# Minibinder design against a Pseudomonas LuxR-family transcriptional regulator

Target sequence: MSGKPLTPTELEILRWASEGKTVWEISQIRATSEATVKFHLRNIYGKLDVTNRVQAMNEASRQGLC

Starting binder: SSEELKRLLRRLYRILEREPITDEDLEKMYDILREIASEYGDEAEEVIQAAADFIDVGERGMSEDAEEYRRRAMRAVRAALRRLEAQQ

The two are predicted to dock like this:
């Protein structure tokens, strides 16, 4: 999981998260369920080898993703 | 590859067919779905949404809603398999 590139969907969700959007707000933007957004976030964290949102934002910045 | 995605979708479908679906089955489904999302994300987004919703309902013990979500997930998987098979 770690080191794999983010899909376009994962990048979009990561960018909304980096703007401070909540899971609910992201679900409304994407017209999907909160369960689906949470699922994608867990995969993003796995690919970035982090465990929480703060770590994810730091790692995304380091990689130039957001 | 298309063949690998089909293999993962068939594995997911076989678990969705079980009655009952146990907590262990939900864990297996999550692992399969994670692999699908990691490798084929946007190509399989309809499956990801339907299956993630079903797994969430199952994990929360909402058994009266679970059958509807199971059927939605099964329909999404069948549709994805049909589309992939038609591309050959």
């Amino acid at each position: 999981m770690s080191g794999k590139p983010l899909t376009p969907t994962e990048l979009e969700i990561l960018r909304w998260a980096s703007e401070g959007k909540t899971v609910w707000e992201i679900s409304q933007i994407r017209a999907t369920s909160e369960a689906t957004v949470k699922f994608h976030l867990r995969n993003i964290y796995g690919k970035l080898d982090v465990t929480n949102r703060v770590q994810a934002m730091n790692e995304a910045s380091r990689q130039g993703l957001c | 590859s298309s063949e690998e995605l089909k293999r993962l979708l068939r594995r997911l479908y076989r678990i969705l067919e079980r009655e009952p679906i146990t907590d262990e089955d939900l864990e297996k489904m999550y692992d399969i779905l994670r692999e699908i999302a990691s490798e084929y994300g946007d190509e399989a987004e309809e499956v990801i949404q339907a299956a993630a919703d079903f797994i969430d309902v199952g994990e929360r013990g909402m058994s009266e809603d679970a059958e509807e979500y199971r059927r939605r997930a099964m329909r999404a998987v069948r549709a994805a398999l049909r589309r992939l098979e038609a591309q050959q």

The structures and outcomes described here are all computational predictions, and none has been checked by experiment.

## Trial 1: A37G

Binder Ala37, in helix 2, packs against target Phe39. Benchmarked against the starting design, A37G ranks higher for predicted binding and becomes the current lead. The glycine only grazes target Thr7, Glu10, Phe39 and Asn43, while binder Ala52 and Asp53 lose their hold on target Phe39 and Thr36, respectively. Removing the methyl may let the helix sit more comfortably against a close surface.

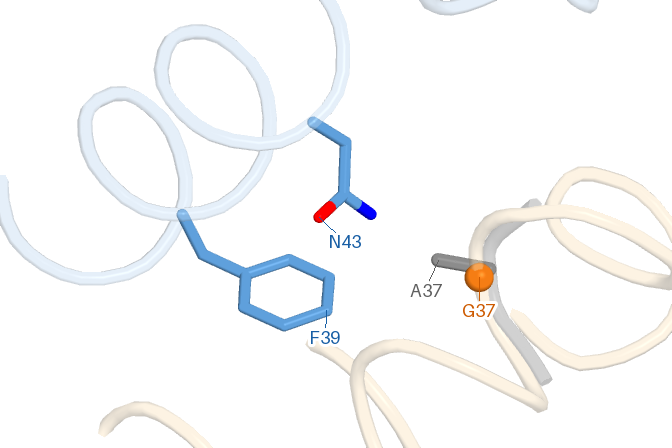
A37G beside target Phe39 and Asn43, with the old side chain in gray, the new one in orange and target residues in blue. Only one of the repeated predictions is pictured each time, with dashes for its possible hydrogen bonds; a bond that most other predictions lack is treated as absent in the text.

## Trial 2: S63N

Binder Ser63 lies in a loop and has no steady target contact. Under S63N, the interaction is predicted to be essentially unaffected. Asparagine does not engage the target either, so the mutation is left behind.

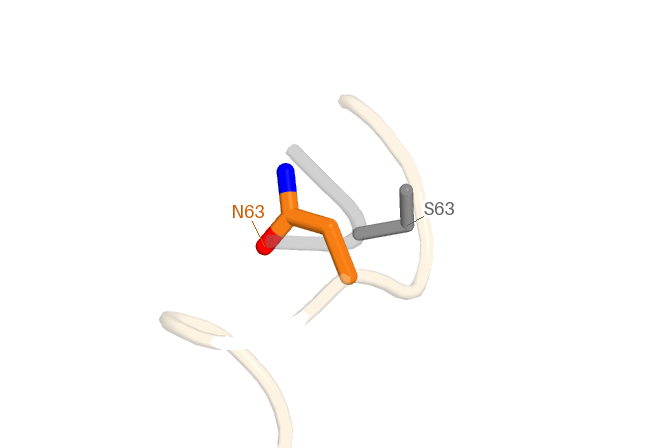
S63N, with no target residue close enough to draw.

## Trial 3: E27D

Binder Glu27, in helix 2, makes no lasting contact with the target. Carrying E27D, the binder is about level with the current lead in modelled binding. Aspartate keeps the charge and likewise finds no partner.

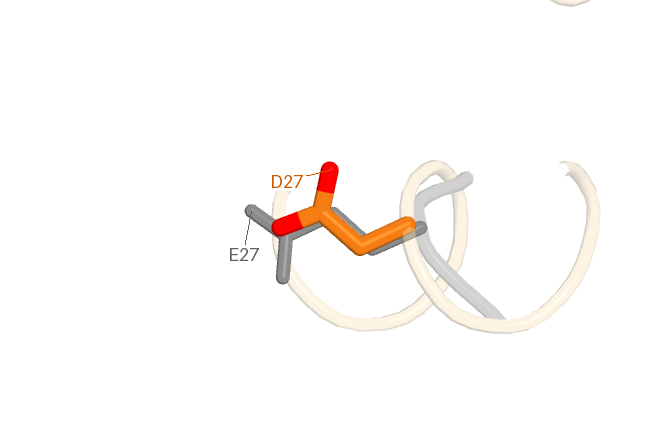
E27D, with no target residue within drawing range.

## Trial 4: L33V

Binder Leu33, in helix 2, packs on target Phe39. The L33V form is expected to grip the target far less tightly. Valine still touches the ring, and binder Ala52 regains its packing there, so lost contacts do not explain the drop. A shorter, β-branched side chain may fill the space less well and destabilize the helix.

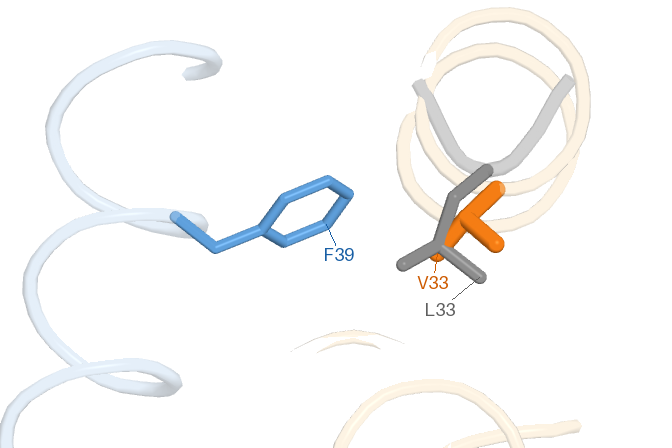
L33V beside target Phe39.

## Trial 5: E68R

Binder Glu68 sits in helix 3, with no steady contact to the target. Under E68R, computed binding is about the same. Arginine also stays out of the interface, which probably explains why reversing the charge matters so little.

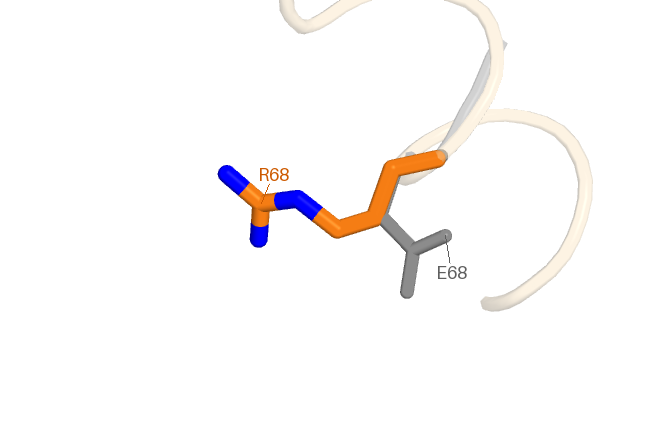
E68R, with no target residue near enough to show.

## Trial 6: I15L + Q49A

Binder Ile15, in helix 1, has no stable target contact, while Gln49, in helix 2, packs on target Thr36. Benchmarked against the current lead, the pair ranks about equally for predicted binding. Leu15 remains uninvolved, and Ala49 only brushes target Thr32 and Thr36. The glutamine's packing seems dispensable, unless the two mutations offset each other.

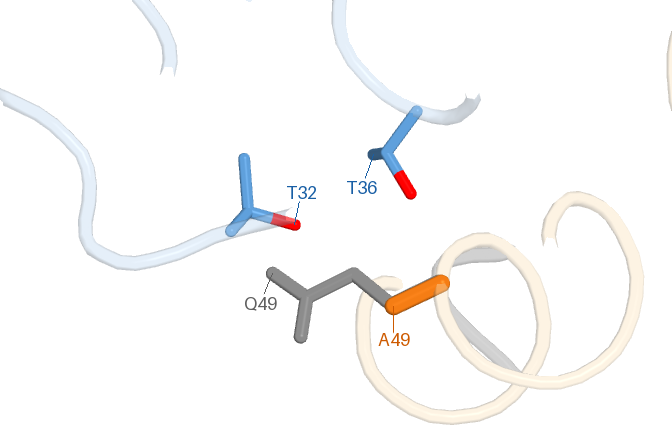
Q49A beside target Thr32 and Thr36.

## Trial 7: E39A

Binder Glu39, in helix 2, forms a salt bridge with target Lys4. Under E39A, the interaction is predicted to be disfavoured. Alanine makes only a glancing contact with the lysine and cannot complement its charge, so the missing bridge is the likely cost.

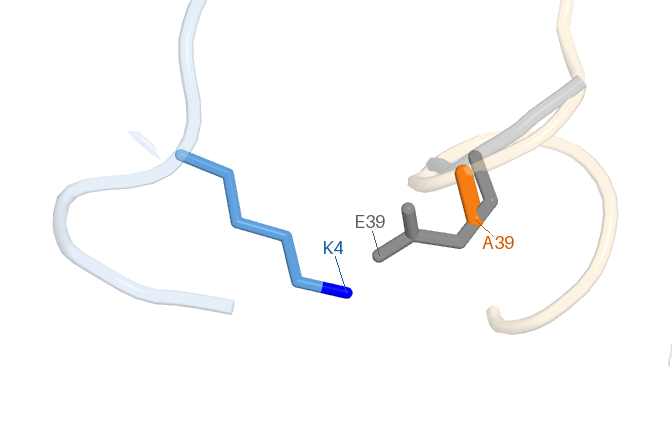
E39A beside target Lys4.

## Trial 8: M29A

Binder Met29, in helix 2, does not steadily touch the target. Carrying M29A, the binder improves in predicted binding and becomes the current lead, retaining A37G.

Ala29 makes no contact either, but its neighbours rearrange. Binder Arg34 now packs on target Phe39 and hydrogen-bonds to the backbone of target Arg42, while its own backbone bonds to target Asn43. Binder Tyr30 gives up its hydrogen bond to that arginine. The benefit appears indirect, perhaps because the smaller side chain lets helix 2 settle differently.

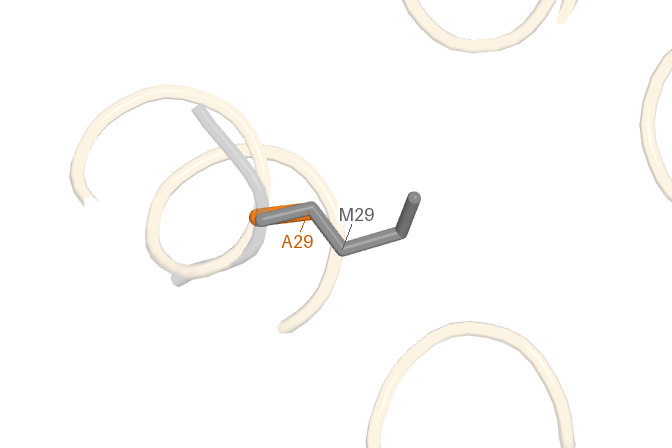
M29A, with no target residue close enough to draw.

## Trial 9: D56E

Binder Asp56, in helix 2, rests against target Ala35. The D56E form is modelled to grip about as tightly. Glutamate keeps the same packing, and its extra reach finds no new partner.

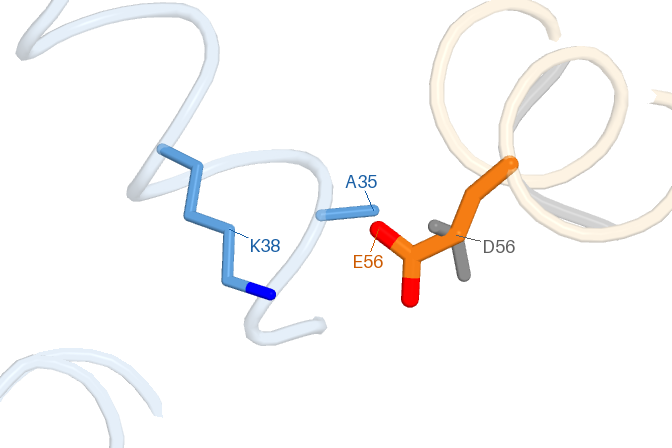
D56E with target Ala35 and Lys38.

## Trial 10: D42F

Binder Asp42, in helix 2, packs on target Pro8 and hydrogen-bonds to both the backbone and side chain of target Thr9. Under D42F, predicted binding is far worse. Phenylalanine still packs on the proline but cannot make those bonds, and binder Arg34 loses its recently gained contacts. Hydrogen bonds regained by binder Tyr30 and Asp53 do not compensate. A carboxylate probably suits this spot because the start of a target helix offers unpaired hydrogen-bond donors.

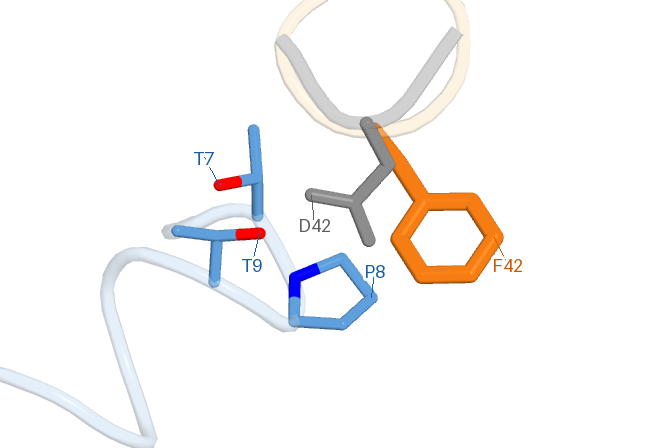
D42F with target Thr7, Pro8 and Thr9.

## Trial 11: S38E + A52Y

Both positions are in binder helix 2. Ser38 makes a backbone hydrogen bond with target Lys47, and Ala52 lightly touches target Ala35, Thr36 and Phe39. Benchmarked against the current lead, the pair ranks far lower for predicted binding.

Glu38 keeps the backbone bond and packs on target Met1 and Lys47. Tyr52 packs on target Ala35 and Phe39 and hydrogen-bonds to target Arg42, while binder Arg34 loses its hold on those last two residues. The added bulk may displace the helix, but neither mutation can be singled out.

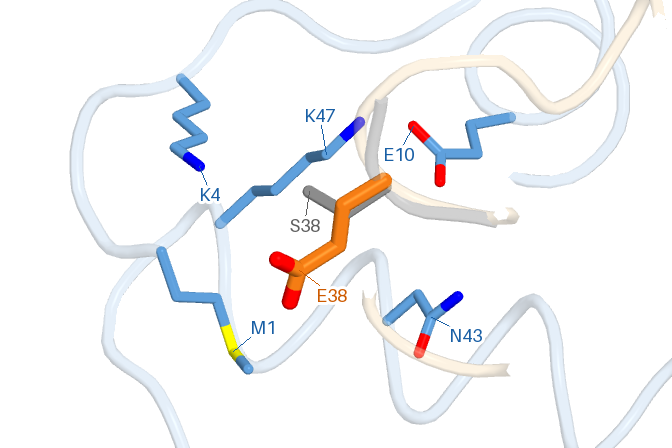
S38E with target Met1, Lys4, Glu10, Asn43 and Lys47.

## Trial 12: G41A

Binder Gly41, in helix 2, just grazes target Thr7. Under G41A, the interaction is expected to be disfavoured. The new methyl packs on the threonine, but binder Arg34 comes off target Phe39. Even this small addition may act as a wedge between the proteins.

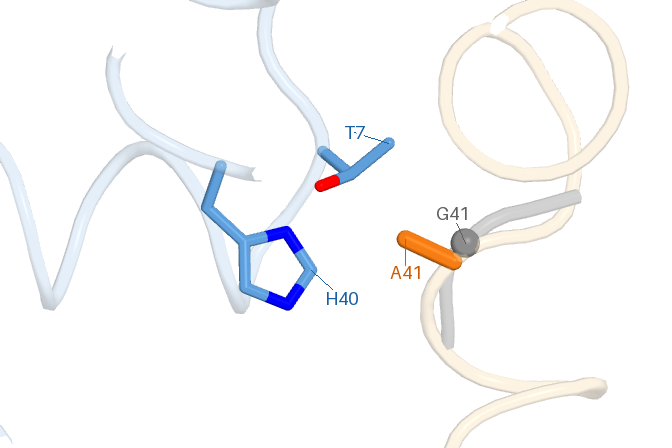
G41A beside target Thr7 and His40.

## Trial 13: A52W

Binder Ala52 sits in light contact with target Ala35, Thr36 and Phe39. Carrying A52W, the binder is severely impaired in predicted binding. The complex cannot be modelled with confidence, so the tryptophan's contacts are unknown. Together with the tyrosine result in trial 11, this suggests too little room for a large ring.

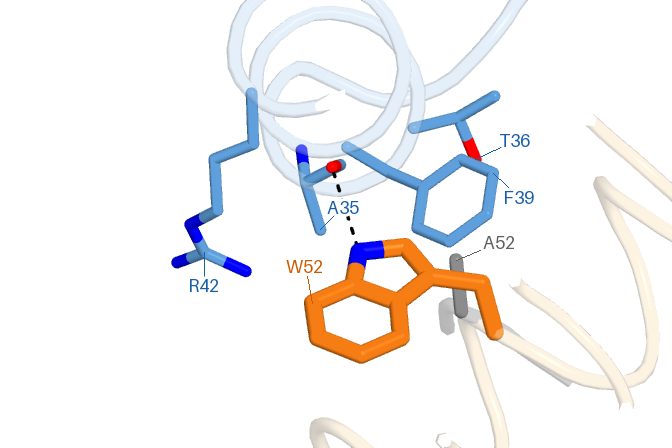
A52W with target Ala35, Thr36, Phe39 and Arg42.

## Trial 14: I48F

Binder Ile48, in helix 2, packs on target Phe39 and His40. The I48F form is predicted to grip less tightly. Phenylalanine keeps both partners and adds target Thr36. However, binder Leu33 and Arg34 lose their packing on target Phe39 as binder Ala52 and Ile55 take it up, and Arg34 also loses its bond to the target Arg42 backbone. The larger side chain probably shifts the binder into a poorer fit.

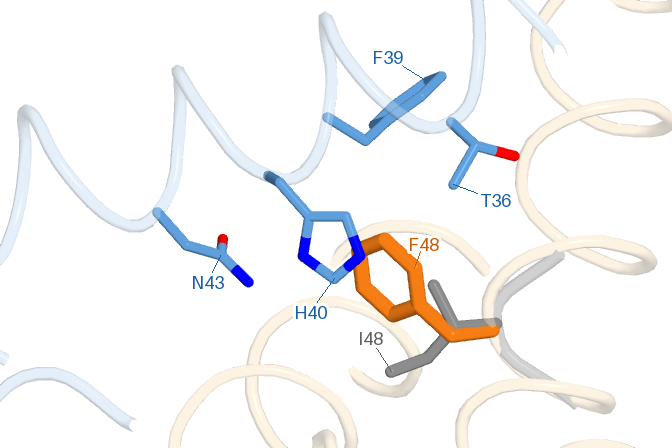
I48F with target Thr36, Phe39, His40 and Asn43.

## Trial 15: Y30D

Binder Tyr30, in helix 2, packs on target Phe39 and Arg42. Under Y30D, computed binding is essentially unaffected. Aspartate trades that packing for a salt bridge with the arginine, whose backbone no longer bonds to binder Arg34. The gain and losses appear to balance, and the current lead keeps its tyrosine.

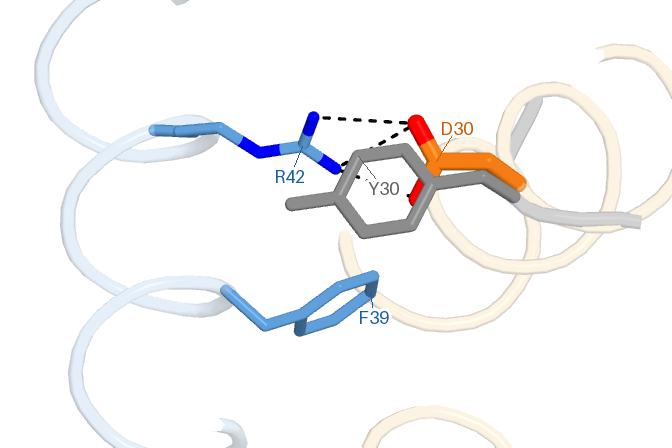
Y30D beside target Phe39 and Arg42.

## Trial 16: E39D + E59R

In binder helix 2, Glu39 packs on target Lys4 and forms a salt bridge with it, while Glu59 has no steady target contact. Benchmarked against the current lead, the pair ranks higher for predicted binding and joins A37G and M29A in the new lead.

Asp39 preserves the bridge with a shorter side chain, which may cost less to immobilize. Arg59 lies near target Arg42, a like-charge pairing that offers no obvious benefit. The contacts leave the gain unexplained, and neither mutation is tested alone.

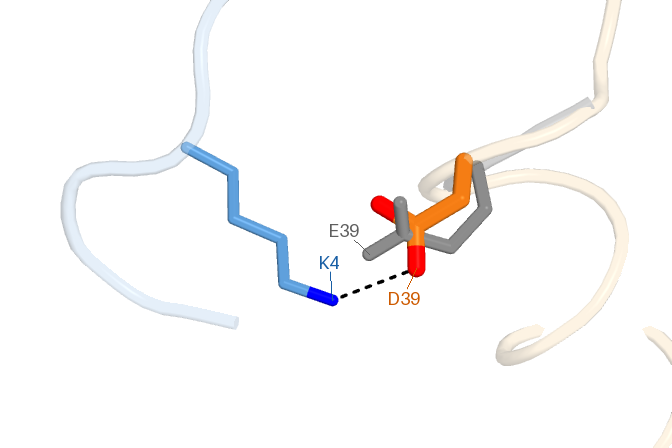
E39D beside target Lys4.

## Trial 17: E45D

Binder Glu45, in helix 2, forms a salt bridge with target Arg30 and a hydrogen bond with target His40. Under E45D, the interaction is predicted to be largely unaffected. Aspartate loses both and barely reaches the arginine, while binder Asp42 loses its bond to the target Thr9 backbone. Binder Gln49 switches from packing on target Thr36 to hydrogen-bonding with target Thr32, which may partly compensate.

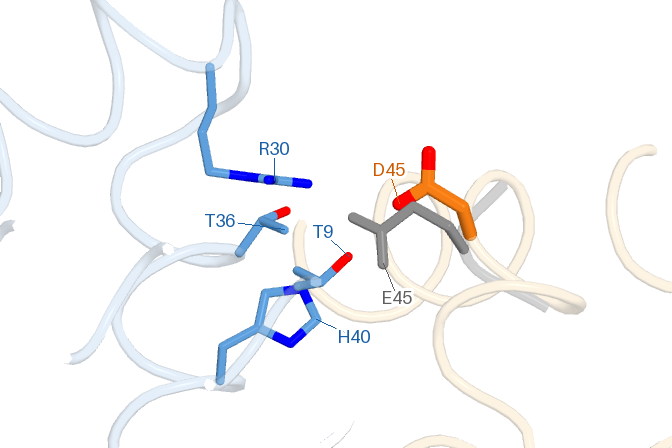
E45D with target Thr9, Arg30, Thr36 and His40.

## Trial 18: E45L

The current lead still has Glu45 paired with target Arg30 and His40. Carrying E45L, the binder is roughly unchanged in modelled binding, so glutamate stays. Leucine packs on target Thr9 instead. Binder Gln49 again switches to target Thr32, and binder Asp42 and Asp53 gain hydrogen bonds to target Thr7 and Thr36, respectively. Both substitutions suggest that the glutamate's polar contacts are replaceable.

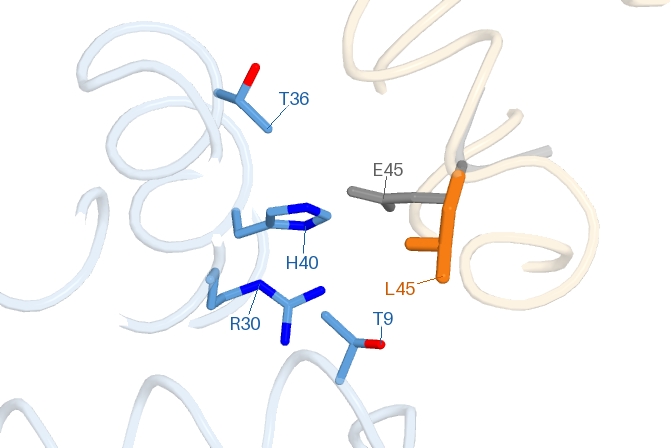
E45L with target Thr9, Arg30, Thr36 and His40.

## The resulting design

The best design comes from trial 16 and carries M29A + A37G + E39D + E59R. Its predicted binding is far better than that of the starting design, and its interface is modelled with confidence.

Final binder: SSEELKRLLRRLYRILEREPITDEDLEKAYDILREIGSDYGDEAEEVIQAAADFIDVGRRGMSEDAEEYRRRAMRAVRAALRRLEAQQ

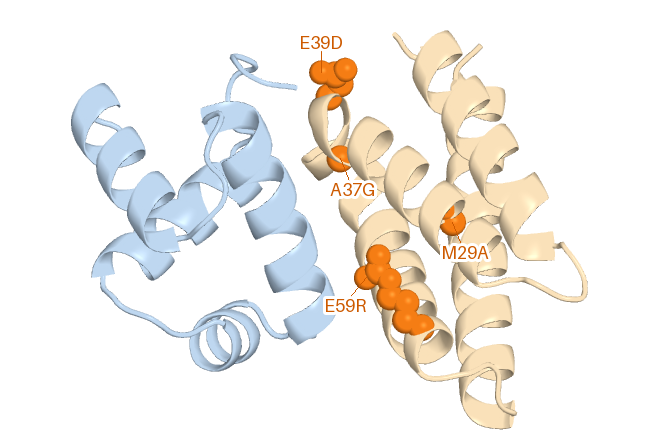
The whole final complex, with the target in pale blue, the binder in pale orange and the side chains that differ from the start as orange spheres.

## What this target wants from a binder

The predictions favour a single helix lying close against the target. Around target Phe39, they favour the aliphatic side chains of binder Leu33 and Ile48, with Arg34 reaching across to target Arg42 and Asn43. They also favour binder Asp42 hydrogen-bonding to target Thr9, and an acid at binder position 39 for target Lys4.

Small residues are preferred at several binder positions: glycine at 37 and 41, and alanine at 52 and, apparently indirectly, at 29. Binder positions 30, 45, 49 and 56 touch the target but tolerate the substitutions tried, while those at 15, 27, 63 and 68 show no evident effect.

The predictions argue against valine at binder position 33, alanine at 39 or 41, and aromatic rings at 42, 48 or 52. Extra contact is not enough, since bulkier variants that gain packing can still lose predicted binding, repeatedly alongside the loss of binder Arg34's hold on target Phe39.